The target was Rpo4 from Ignisphaera, a subunit of the archaeal DNA-directed RNA polymerase; the sequence used may cover only one domain of it.

Target sequence: MAYEVLEFHDIPNAVAKKLLEKYFQKLGGNVSELARAVMEYLDRVVKCDEDVAEELYNELKKYGFKEASISMILNIIPQSIDELKTLLVFEESIPDENVLKGIVEEINRSCSGKKA

Starting nanobody, numbered sequentially along the chain: DVQLVESGGGSVQAGGSLRLSCAASGKTSGISVMGWFRQAPGKEREGVAAGWKFLSTPYYADSVKGRFTVSLDNAENTVYLQMNSLKPEDTALYYCAAAEPPKSMELKPSDVLYWGQGTQVTVSS

Computed backbone of the complex, before any changes:
Amino acid sequence: MAYEVLEFHDIPNAVAKKLLEKYFQKLGGNVSELARAVMEYLDRVVKCDEDVAEELYNELKKYGFKEASISMILNIIPQSIDELKTLLVFEESIPDENVLKGIVEEINRSCSGKKA
Amino acid sequence: DVQLVESGGGSVQAGGSLRLSCAASGKTSGISVMGWFRQAPGKEREGVAAGWKFLSTPYYADSVKGRFTVSLDNAENTVYLQMNSLKPEDTALYYCAAAEPPKSMELKPSDVLYWGQGTQVTVSS
Repeated sequence: MAYEVLEFHDIPNAVAKKLLEKYFQKLGGNVSELARAVMEYLDRVVKCDEDVAEELYNELKKYGFKEASISMILNIIPQSIDELKTLLVFEESIPDENVLKGIVEEINRSCSGKKA
Repeated sequence: DVQLVESGGGSVQAGGSLRLSCAASGKTSGISVMGWFRQAPGKEREGVAAGWKFLSTPYYADSVKGRFTVSLDNAENTVYLQMNSLKPEDTALYYCAAAEPPKSMELKPSDVLYWGQGTQVTVSS
């Protein structure tokens, strides 16, 4: 079998769960024990609705953050500016604290299912 | 390849209200912030207000807080500026601006990718 990896992307657990669900639907429920175990793990650890997380992922990319940073943000769902800053340590520059505050607020509002 | 068209300018007496609008057309997918600047004769262009497509809290210059309200209609790619309790010092040419996310809540002229043509607001005493 000959193929090559053209690219790969770091993605948060919620987006991985969404992709794996699509894969399971194509297989009609005939999945390996390993694949089932991975899905059970993702069900336990995902903190944000998959569709919401996918939208947040795309929006956060516009800020120029690295995909690994965004994935950590959406896996952890930081509750404060300080927590968010710790997830951005690999970034060469980050937005001002008022922007970071807005990001924390919007992520938590969107992932909690809370309505404005 | 993004065009911004302002409307709603005009003349009003002090204490009055005006509503500006600015519609964006073209390749708008990269636009995350839309806002308003103004320039009075002999003065530098200054930021007035900015709305973010992703963030809930808009930015306002101190001189307009409580009097002006910025809002975005993402479906129409349109930004509005409701200007209440207008003062003669609000007289200026008002410019619509659009940008990718800047590092601060304040949209600075250097952050702006696209400018509108400007619409005149004149507030008489």

The site on the target comprised helical stretches from Glu55 to Tyr63 and from Asn98 to Arg109, together with a loop from Ser93 to Asp96. All structures and effects on binding described here were computed, and none was measured in a laboratory.

In the starting design, the binder's CDR2 laid Trp52, Phe54 and Leu55 against the helices, while its Ser56 hydrogen-bonded to target Glu106. From CDR3, Pro101 rested on target Lys62 and Tyr63, Lys103 met the loop, and Met105 lay against target Asn98 and Val99. Every substitution below was made in the binder, on the best design so far.

Step 1 combined Ser56 to Gly in CDR2 with Pro102 to Leu, Lys103 to Arg and Ser104 to Thr in CDR3, and was predicted to be very harmful. No reliable binding arrangement emerged. Glycine lacked the hydroxyl that had bonded to target Glu106, and losing a proline may have loosened CDR3, but the four effects could not be separated.

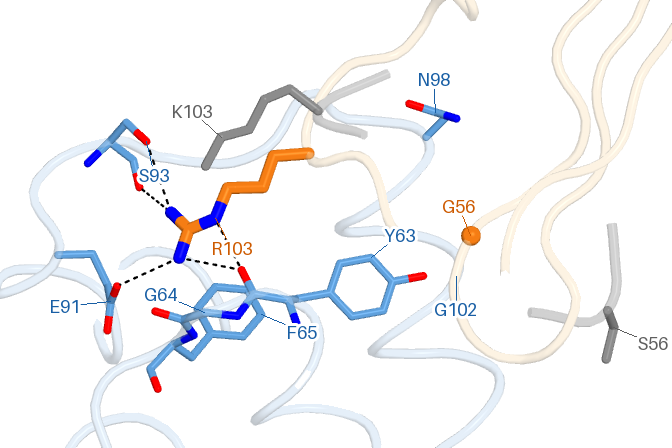
Lys103 to Arg and Ser56 to Gly, with target residues including Tyr63, Ser93 and Asn98; old side chains are gray, new ones orange and target residues blue. Throughout, dashed lines are the polar contacts of just the one model drawn; the text follows the consensus of the predictions, so the two can differ.

In step 2, Gly30 to Asp in CDR1 and Lys53 to Arg in CDR2 were predicted to be harmless but no improvement. Neither position held a steady contact before or after. Binder Ser29 gained a backbone hydrogen bond to target Lys62, and Phe54 reached target Ile103, without evident benefit. The starting design was kept.

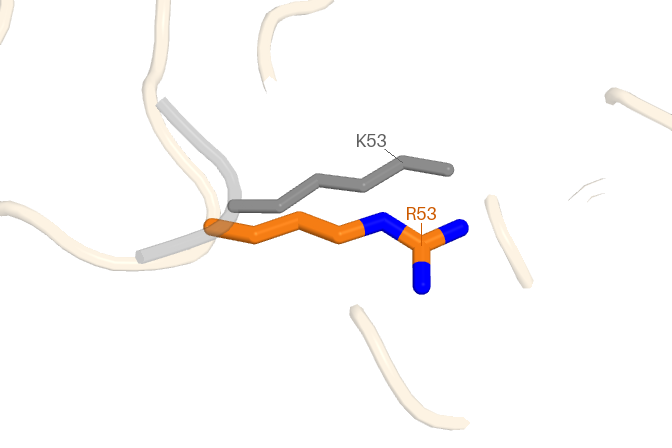
Lys53 to Arg, with no target residue near enough to be drawn.

Step 3 introduced Ser29 to Gly, Phe54 to Thr, Leu55 to Met and Ser104 to Ala, a set predicted to be strongly harmful. The binder could no longer be placed with confidence. Its Phe54 had covered target Leu56, Glu59, Leu60, Tyr63 and Glu106, and a small, polar threonine probably could not fill that space. The two serines had only grazed the target.

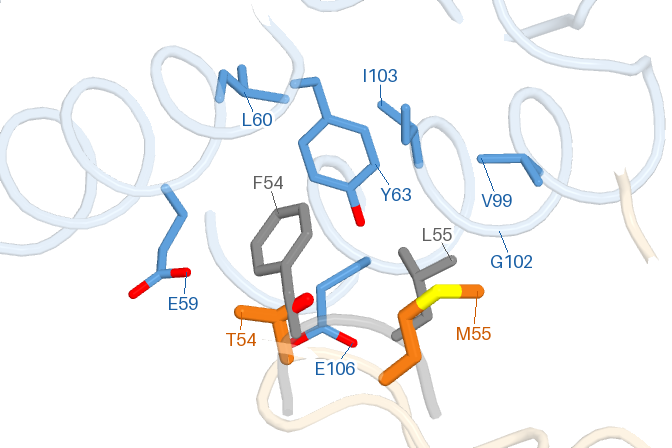
Phe54 to Thr and Leu55 to Met, laid onto the earlier pose, with target Leu60, Tyr63, Ile103 and Glu106.

Ser32 to Gly, Leu55 to Pro, Thr57 to Asn and Ser104 to Asp made up step 4, which was predicted to be severely harmful. Again the complex was unresolved. Binder Leu55 had lain over target Gly102 and Ile103, where glycine's lack of a side chain left room for it. Proline would reach less far and constrain CDR2, while the new aspartate might have been repelled by target Asp96.

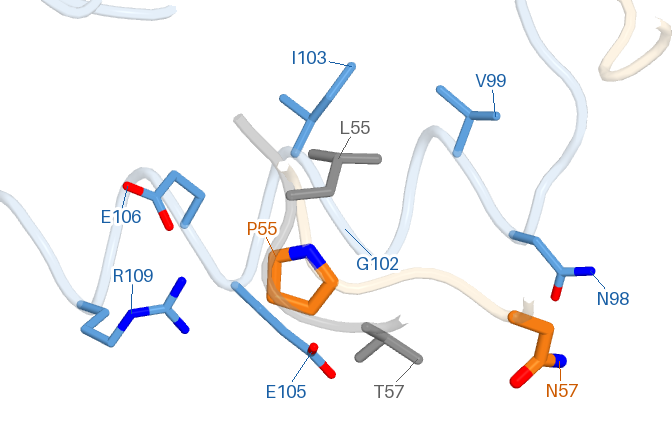
Leu55 to Pro and Thr57 to Asn, with target Val99, Gly102, Ile103 and Glu106.

Step 5 paired Phe54 to Ser with Leu55 to Met; the pair was predicted to be very harmful and left no dependable pose. Changing these two CDR2 residues was thus enough to undo the modelled interface. Losing the large nonpolar ring over target Leu60 and Tyr63 seemed the likelier cause, although Met55 was never tried alone.

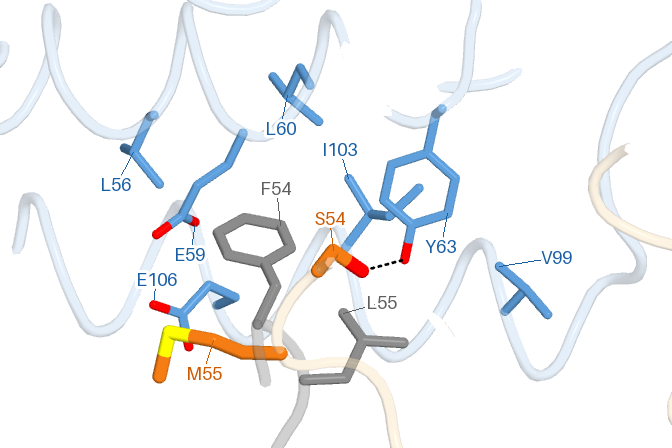
Phe54 to Ser and Leu55 to Met, with target Leu56, Leu60, Tyr63 and Ile103.

In step 6, Phe54 to Met and Glu100 to Pro, in CDR3, were predicted to be helpful. Methionine covered less of the target than the ring had, but kept Leu60 and Tyr63, suggesting that a flexible nonpolar chain sufficed. Position 100 made no steady contact in either form; proline may have stiffened the loop. Binder Ser29 gained a backbone hydrogen bond to target Lys62, while Ser56 lost its bond to Glu106. The credit could not be divided, and both substitutions entered the best design so far.

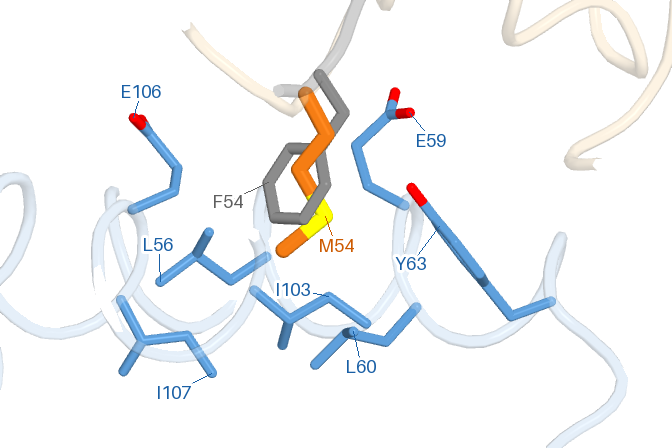
Phe54 to Met, with target Leu56, Leu60, Tyr63 and Ile107.

Step 7 tried Met54 to His, Pro101 to Leu, Ser104 to Arg and Met105 to Gln, together predicted to be highly harmful. No convincing complex formed. Both methionines gave way to more polar residues, one over target Leu60 and Tyr63 and the other over Asn98 and Val99. The proline against target Lys62 and Tyr63 went too, so several losses may have added up.

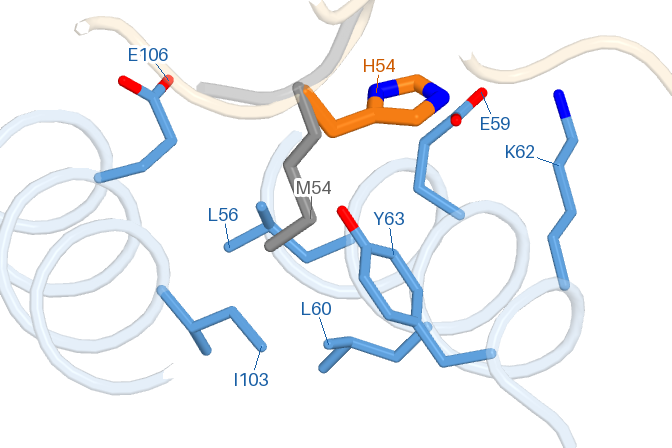
Met54 to His, laid onto the earlier pose, with target Leu56, Leu60 and Tyr63.

Step 8 brought together Gly30 to Asp, Ser32 to Gly, Lys53 to Arg and Ser56 to Gln, and was predicted to be helpful. Binder Arg53 formed a salt bridge with target Glu59, though it also sat near the positive Lys62. Gln56, longer than serine, restored the hydrogen bond to target Glu106 and lay against Arg109. Asp30 and Gly32 only brushed Lys62, whose backbone-mediated bond to the binder passed from Ser29 to Ile31, and Met54 added contact with Glu59.

The new polar contacts plausibly explained the gain. However, Asp30 and Arg53 had brought no benefit in step 2, so any contribution from them apparently depended on the surrounding residues. All four substitutions were carried into the best design so far.

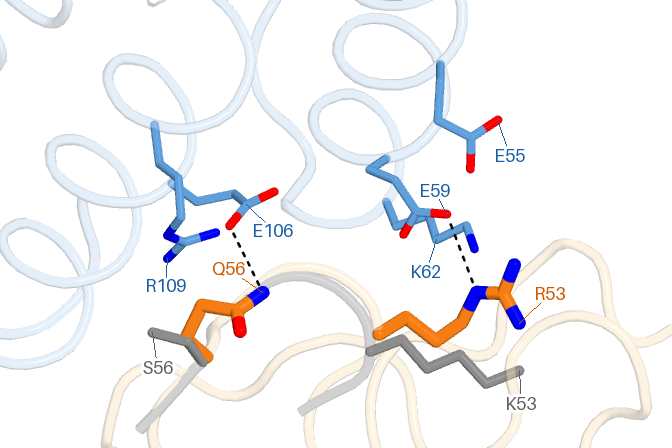
Lys53 to Arg and Ser56 to Gln, with target Glu59, Lys62, Glu106 and Arg109.

Thr28 to Ile in CDR1 and Lys103 to His, in step 9, were predicted to be harmless, with no gain. Position 28 stayed clear of the target. Histidine traded lysine's hydrogen bond to target Ser93 for one to the backbone of Ile94, and lay along Ser93 to Pro95. The backbone-to-backbone bond with target Asp96 survived, which may explain the tolerance. Neither substitution was kept.

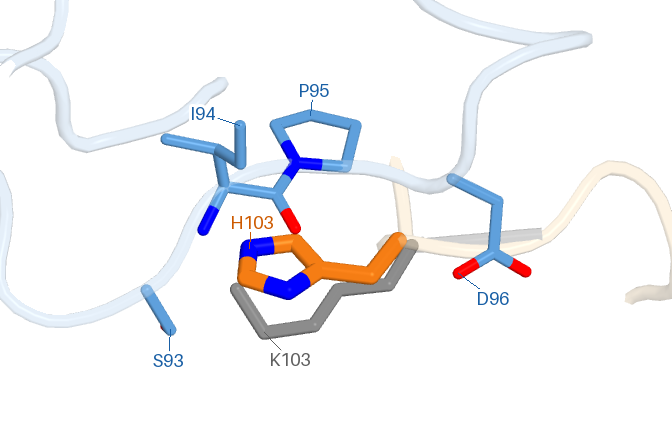
Lys103 to His, with target Ser93, Ile94, Pro95 and Asp96.

Step 10 repeated Lys103 to His, now with Ser110 to Glu in CDR3, and the predicted effect was neutral. Histidine made the same contacts, binder position 110 made no steady ones, and Met54 slipped off target Glu59. Lysine's charge therefore seemed dispensable at the target loop. The best design so far was unchanged.

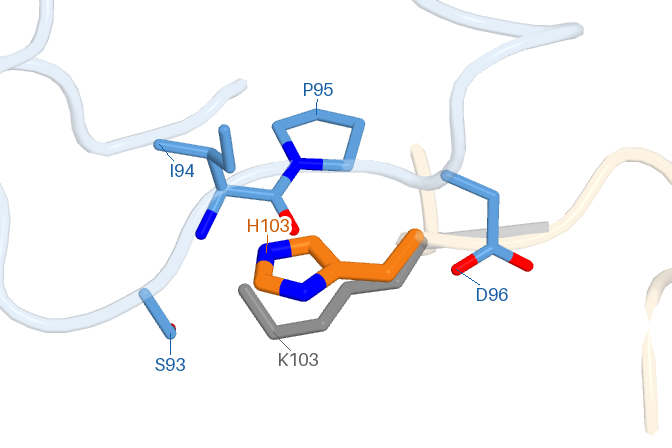
Lys103 to His beside the target loop from Ser93 to Asp96.

In step 11, the CDR1 substitutions Ser29 to Tyr and Ile31 to Leu were predicted to be harmless and no more. Tyrosine, for all its size, only skimmed target Lys62, as serine had. Leu31 preserved the hydrogen bond to Lys62, as expected for a bond made through the binder's backbone. The pair was not adopted.

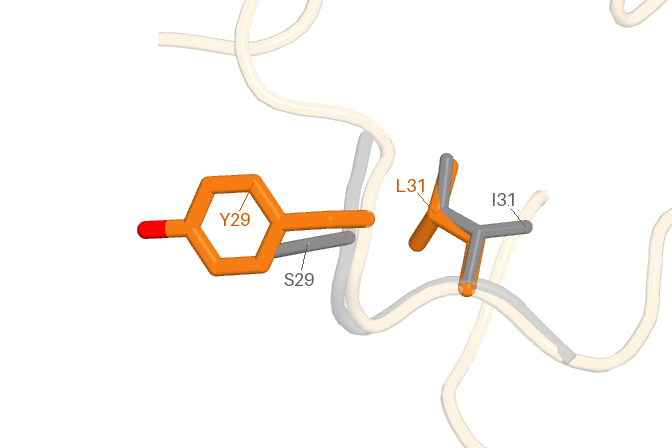
Ile31 to Leu and Ser29 to Tyr, with no target residue close enough to appear.

Step 12 made Ile31 to Arg and Pro101 to Glu, which were predicted to be severely harmful. The binder found no settled position. Arginine would have added positive charge near target Lys62, while glutamate replaced a compact ring against Lys62 and Tyr63. Any attraction between that glutamate and the lysine was evidently insufficient.

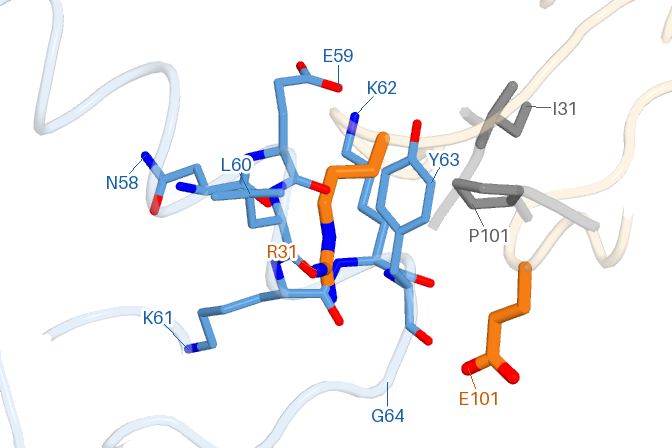
Ile31 to Arg and Pro101 to Glu, laid onto the earlier pose, with target Glu59, Lys62 and Tyr63.

For step 13, Ser29 to Lys with Pro101 to Arg, the prediction was again very harmful, with no trustworthy pose. Both substitutions put positive charges where the old residues had met target Lys62. Since position 29 had accepted tyrosine, and oppositely charged replacements of Pro101 had now both accompanied a collapse, suspicion fell on the loss of proline's shape and rigidity.

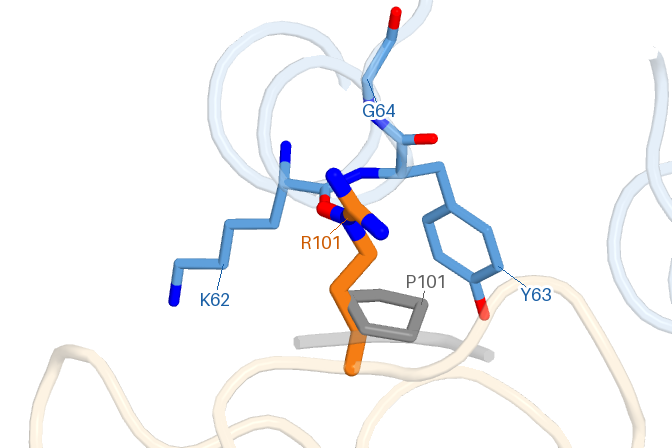
Pro101 to Arg, with target Lys62, Tyr63 and Gly64.

Step 14, Arg53 to His with Met54 to Arg, was predicted to be strongly harmful. His53 hydrogen-bonded to target Lys62 but gave up the salt bridge to Glu59. Arg54 formed salt bridges with target Glu55 and Glu106 and a hydrogen bond to target Ser110, yet abandoned methionine's contacts with Leu60, Tyr63 and Ile107. Binder Gln56 also lost its bond to Glu106. The new charge pairs apparently could not repay these losses, perhaps because exposed salt bridges compete with water.

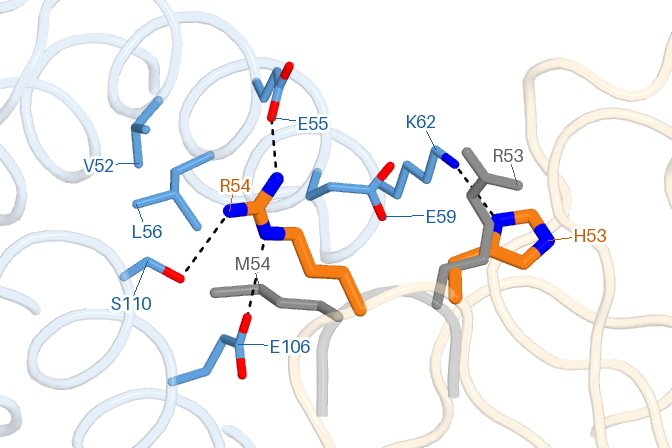
Met54 to Arg and Arg53 to His, with target Glu55, Glu59, Lys62, Glu106 and Ser110.

Ser29 to Tyr, Arg53 to His, Pro101 to Asp and Lys103 to Thr, combined in step 15, were predicted to be very harmful. The pose became uncertain. The substitutions removed the side chains that had engaged target Glu59, Tyr63 and Ser93. Because Tyr29 and His53 had each appeared in a resolved complex, the CDR3 changes seemed the likelier cause of the lost pose.

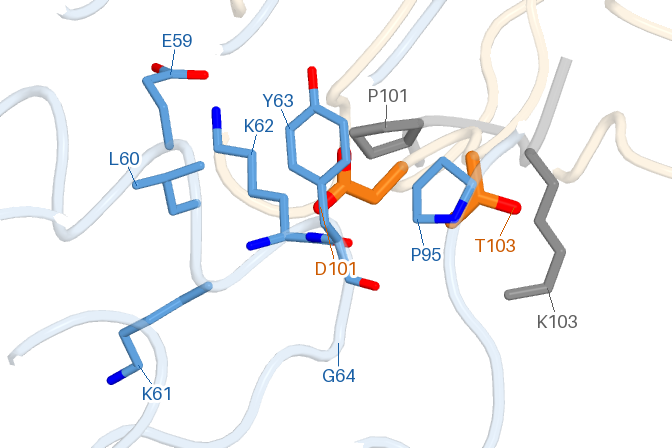
Pro101 to Asp and Lys103 to Thr, laid onto the earlier pose, with target Lys62, Tyr63 and Pro95.

Step 16 comprised Asp30 to Ser, Gly32 to Arg, Arg53 to Pro and Pro100 to Asn, and was predicted to be highly harmful. Arg32 leaned on target Lys62, and Pro53 met Lys62 and Tyr63, bonding to the latter through its backbone. Positions 30 and 100 lost their faint contacts. The salt bridge to Glu59 vanished, binder Ile31 and Pro101 let go of Lys62, and Trp52 left Val99, suggesting that the loops had shifted unfavorably.

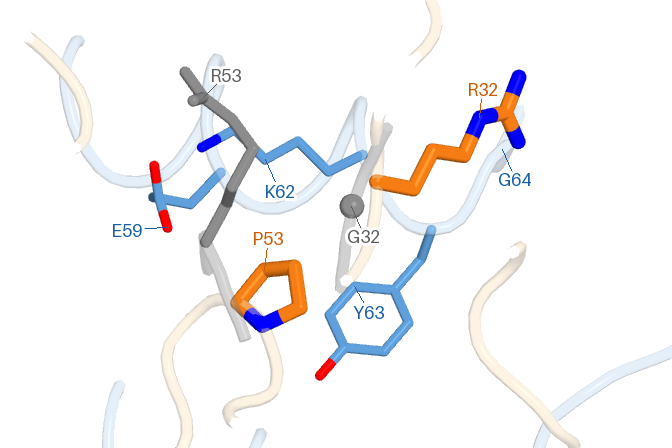
Arg53 to Pro and Gly32 to Arg, with the old binder laid onto the new pose, beside target Glu59, Lys62 and Tyr63.

In step 17, Met54 to Phe, Pro100 to Arg, Pro102 to Val and Met105 to Tyr were predicted to be very harmful. Phe54 recovered its original contacts, Arg100 held none, and Val102 touched the target only lightly. Tyr105 gained a backbone hydrogen bond to target Asp96 but lost Val99, while binder Trp52 came away from both Tyr63 and Val99. Phenylalanine had been workable at the start, so a CDR3 reshaped by losing two prolines was a plausible cause.

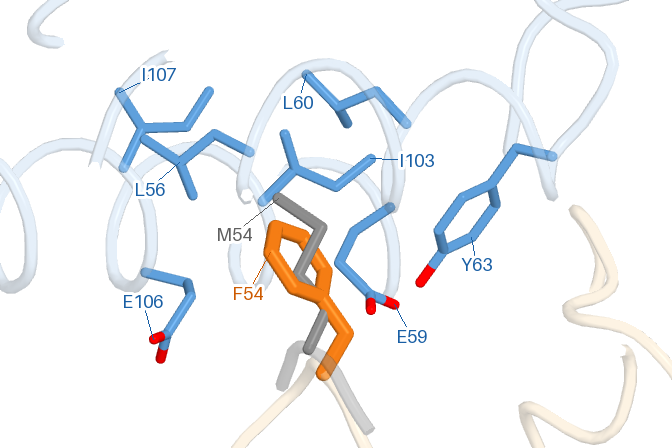
Met54 to Phe, with target Leu56, Leu60, Tyr63 and Glu106.

Step 18 combined Gly32 to Asp, Met54 to Phe, Gln56 to Ser and Lys103 to Trp, and the set was predicted to be strongly harmful. Phe54 packed as it had originally, and Ser56 hydrogen-bonded to target Glu106 and Arg109. Trp103 kept the backbone bond to Asp96 but not the bond to Ser93. Asp32 sat near the like-charged target Glu59, whose salt bridge with binder Arg53 disappeared, and Lys62 bonded to binder Ser29 instead of Ile31. Repulsion at Glu59 may have contributed, though it was not isolated.

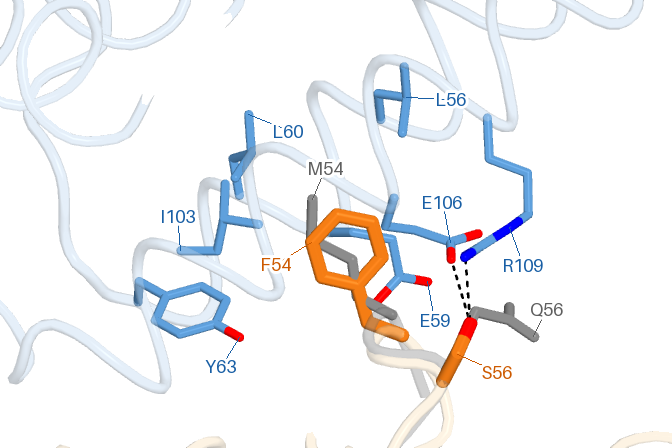
Met54 to Phe and Gln56 to Ser, with target Leu60, Tyr63, Glu106 and Arg109.

The best design overall came from step 8 and carried Gly30 to Asp, Ser32 to Gly, Lys53 to Arg, Phe54 to Met, Ser56 to Gln and Glu100 to Pro. It was predicted to bind far better than the starting design, with moderate confidence in the modelled interface.

Final sequence: DVQLVESGGGSVQAGGSLRLSCAASGKTSDIGVMGWFRQAPGKEREGVAAGWRMLQTPYYADSVKGRFTVSLDNAENTVYLQMNSLKPEDTALYYCAAAPPPKSMELKPSDVLYWGQGTQVTVSS

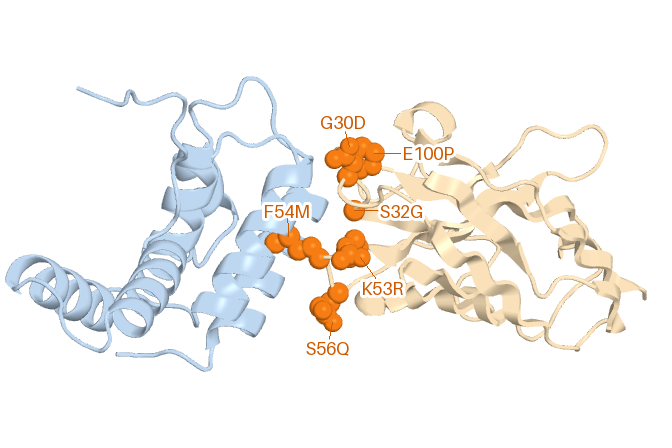
The whole final complex, with the target pale blue, the binder pale orange and side chains that differ from the start as orange spheres.

The predictions favored a nonpolar center supplied by CDR2: Trp52 on target Tyr63 and Val99, Met54 on Leu60, Tyr63 and Ile107, and Leu55 on Val99, Gly102 and Ile103. Around it they favored long polar side chains, with Arg53 paired to target Glu59 and Gln56 reaching Glu106 and Arg109. In CDR3 they favored Pro101 against target Lys62 and Tyr63, and Met105 over Asn98 and Val99. Binder positions 31 and 103 bonded through their backbones to target Lys62 and Asp96, accepting isoleucine or leucine at the first and lysine or histidine at the second.

Most warnings rested on combined substitutions, so they applied only tentatively to single residues. The predictions argued against small, polar or charged side chains at binder position 54, replacing Leu55 or the CDR3 prolines, and placing an acid beside target Glu59. Above all, they disfavored gaining polar contacts at the expense of the nonpolar packing on target Leu60, Tyr63 and Val99.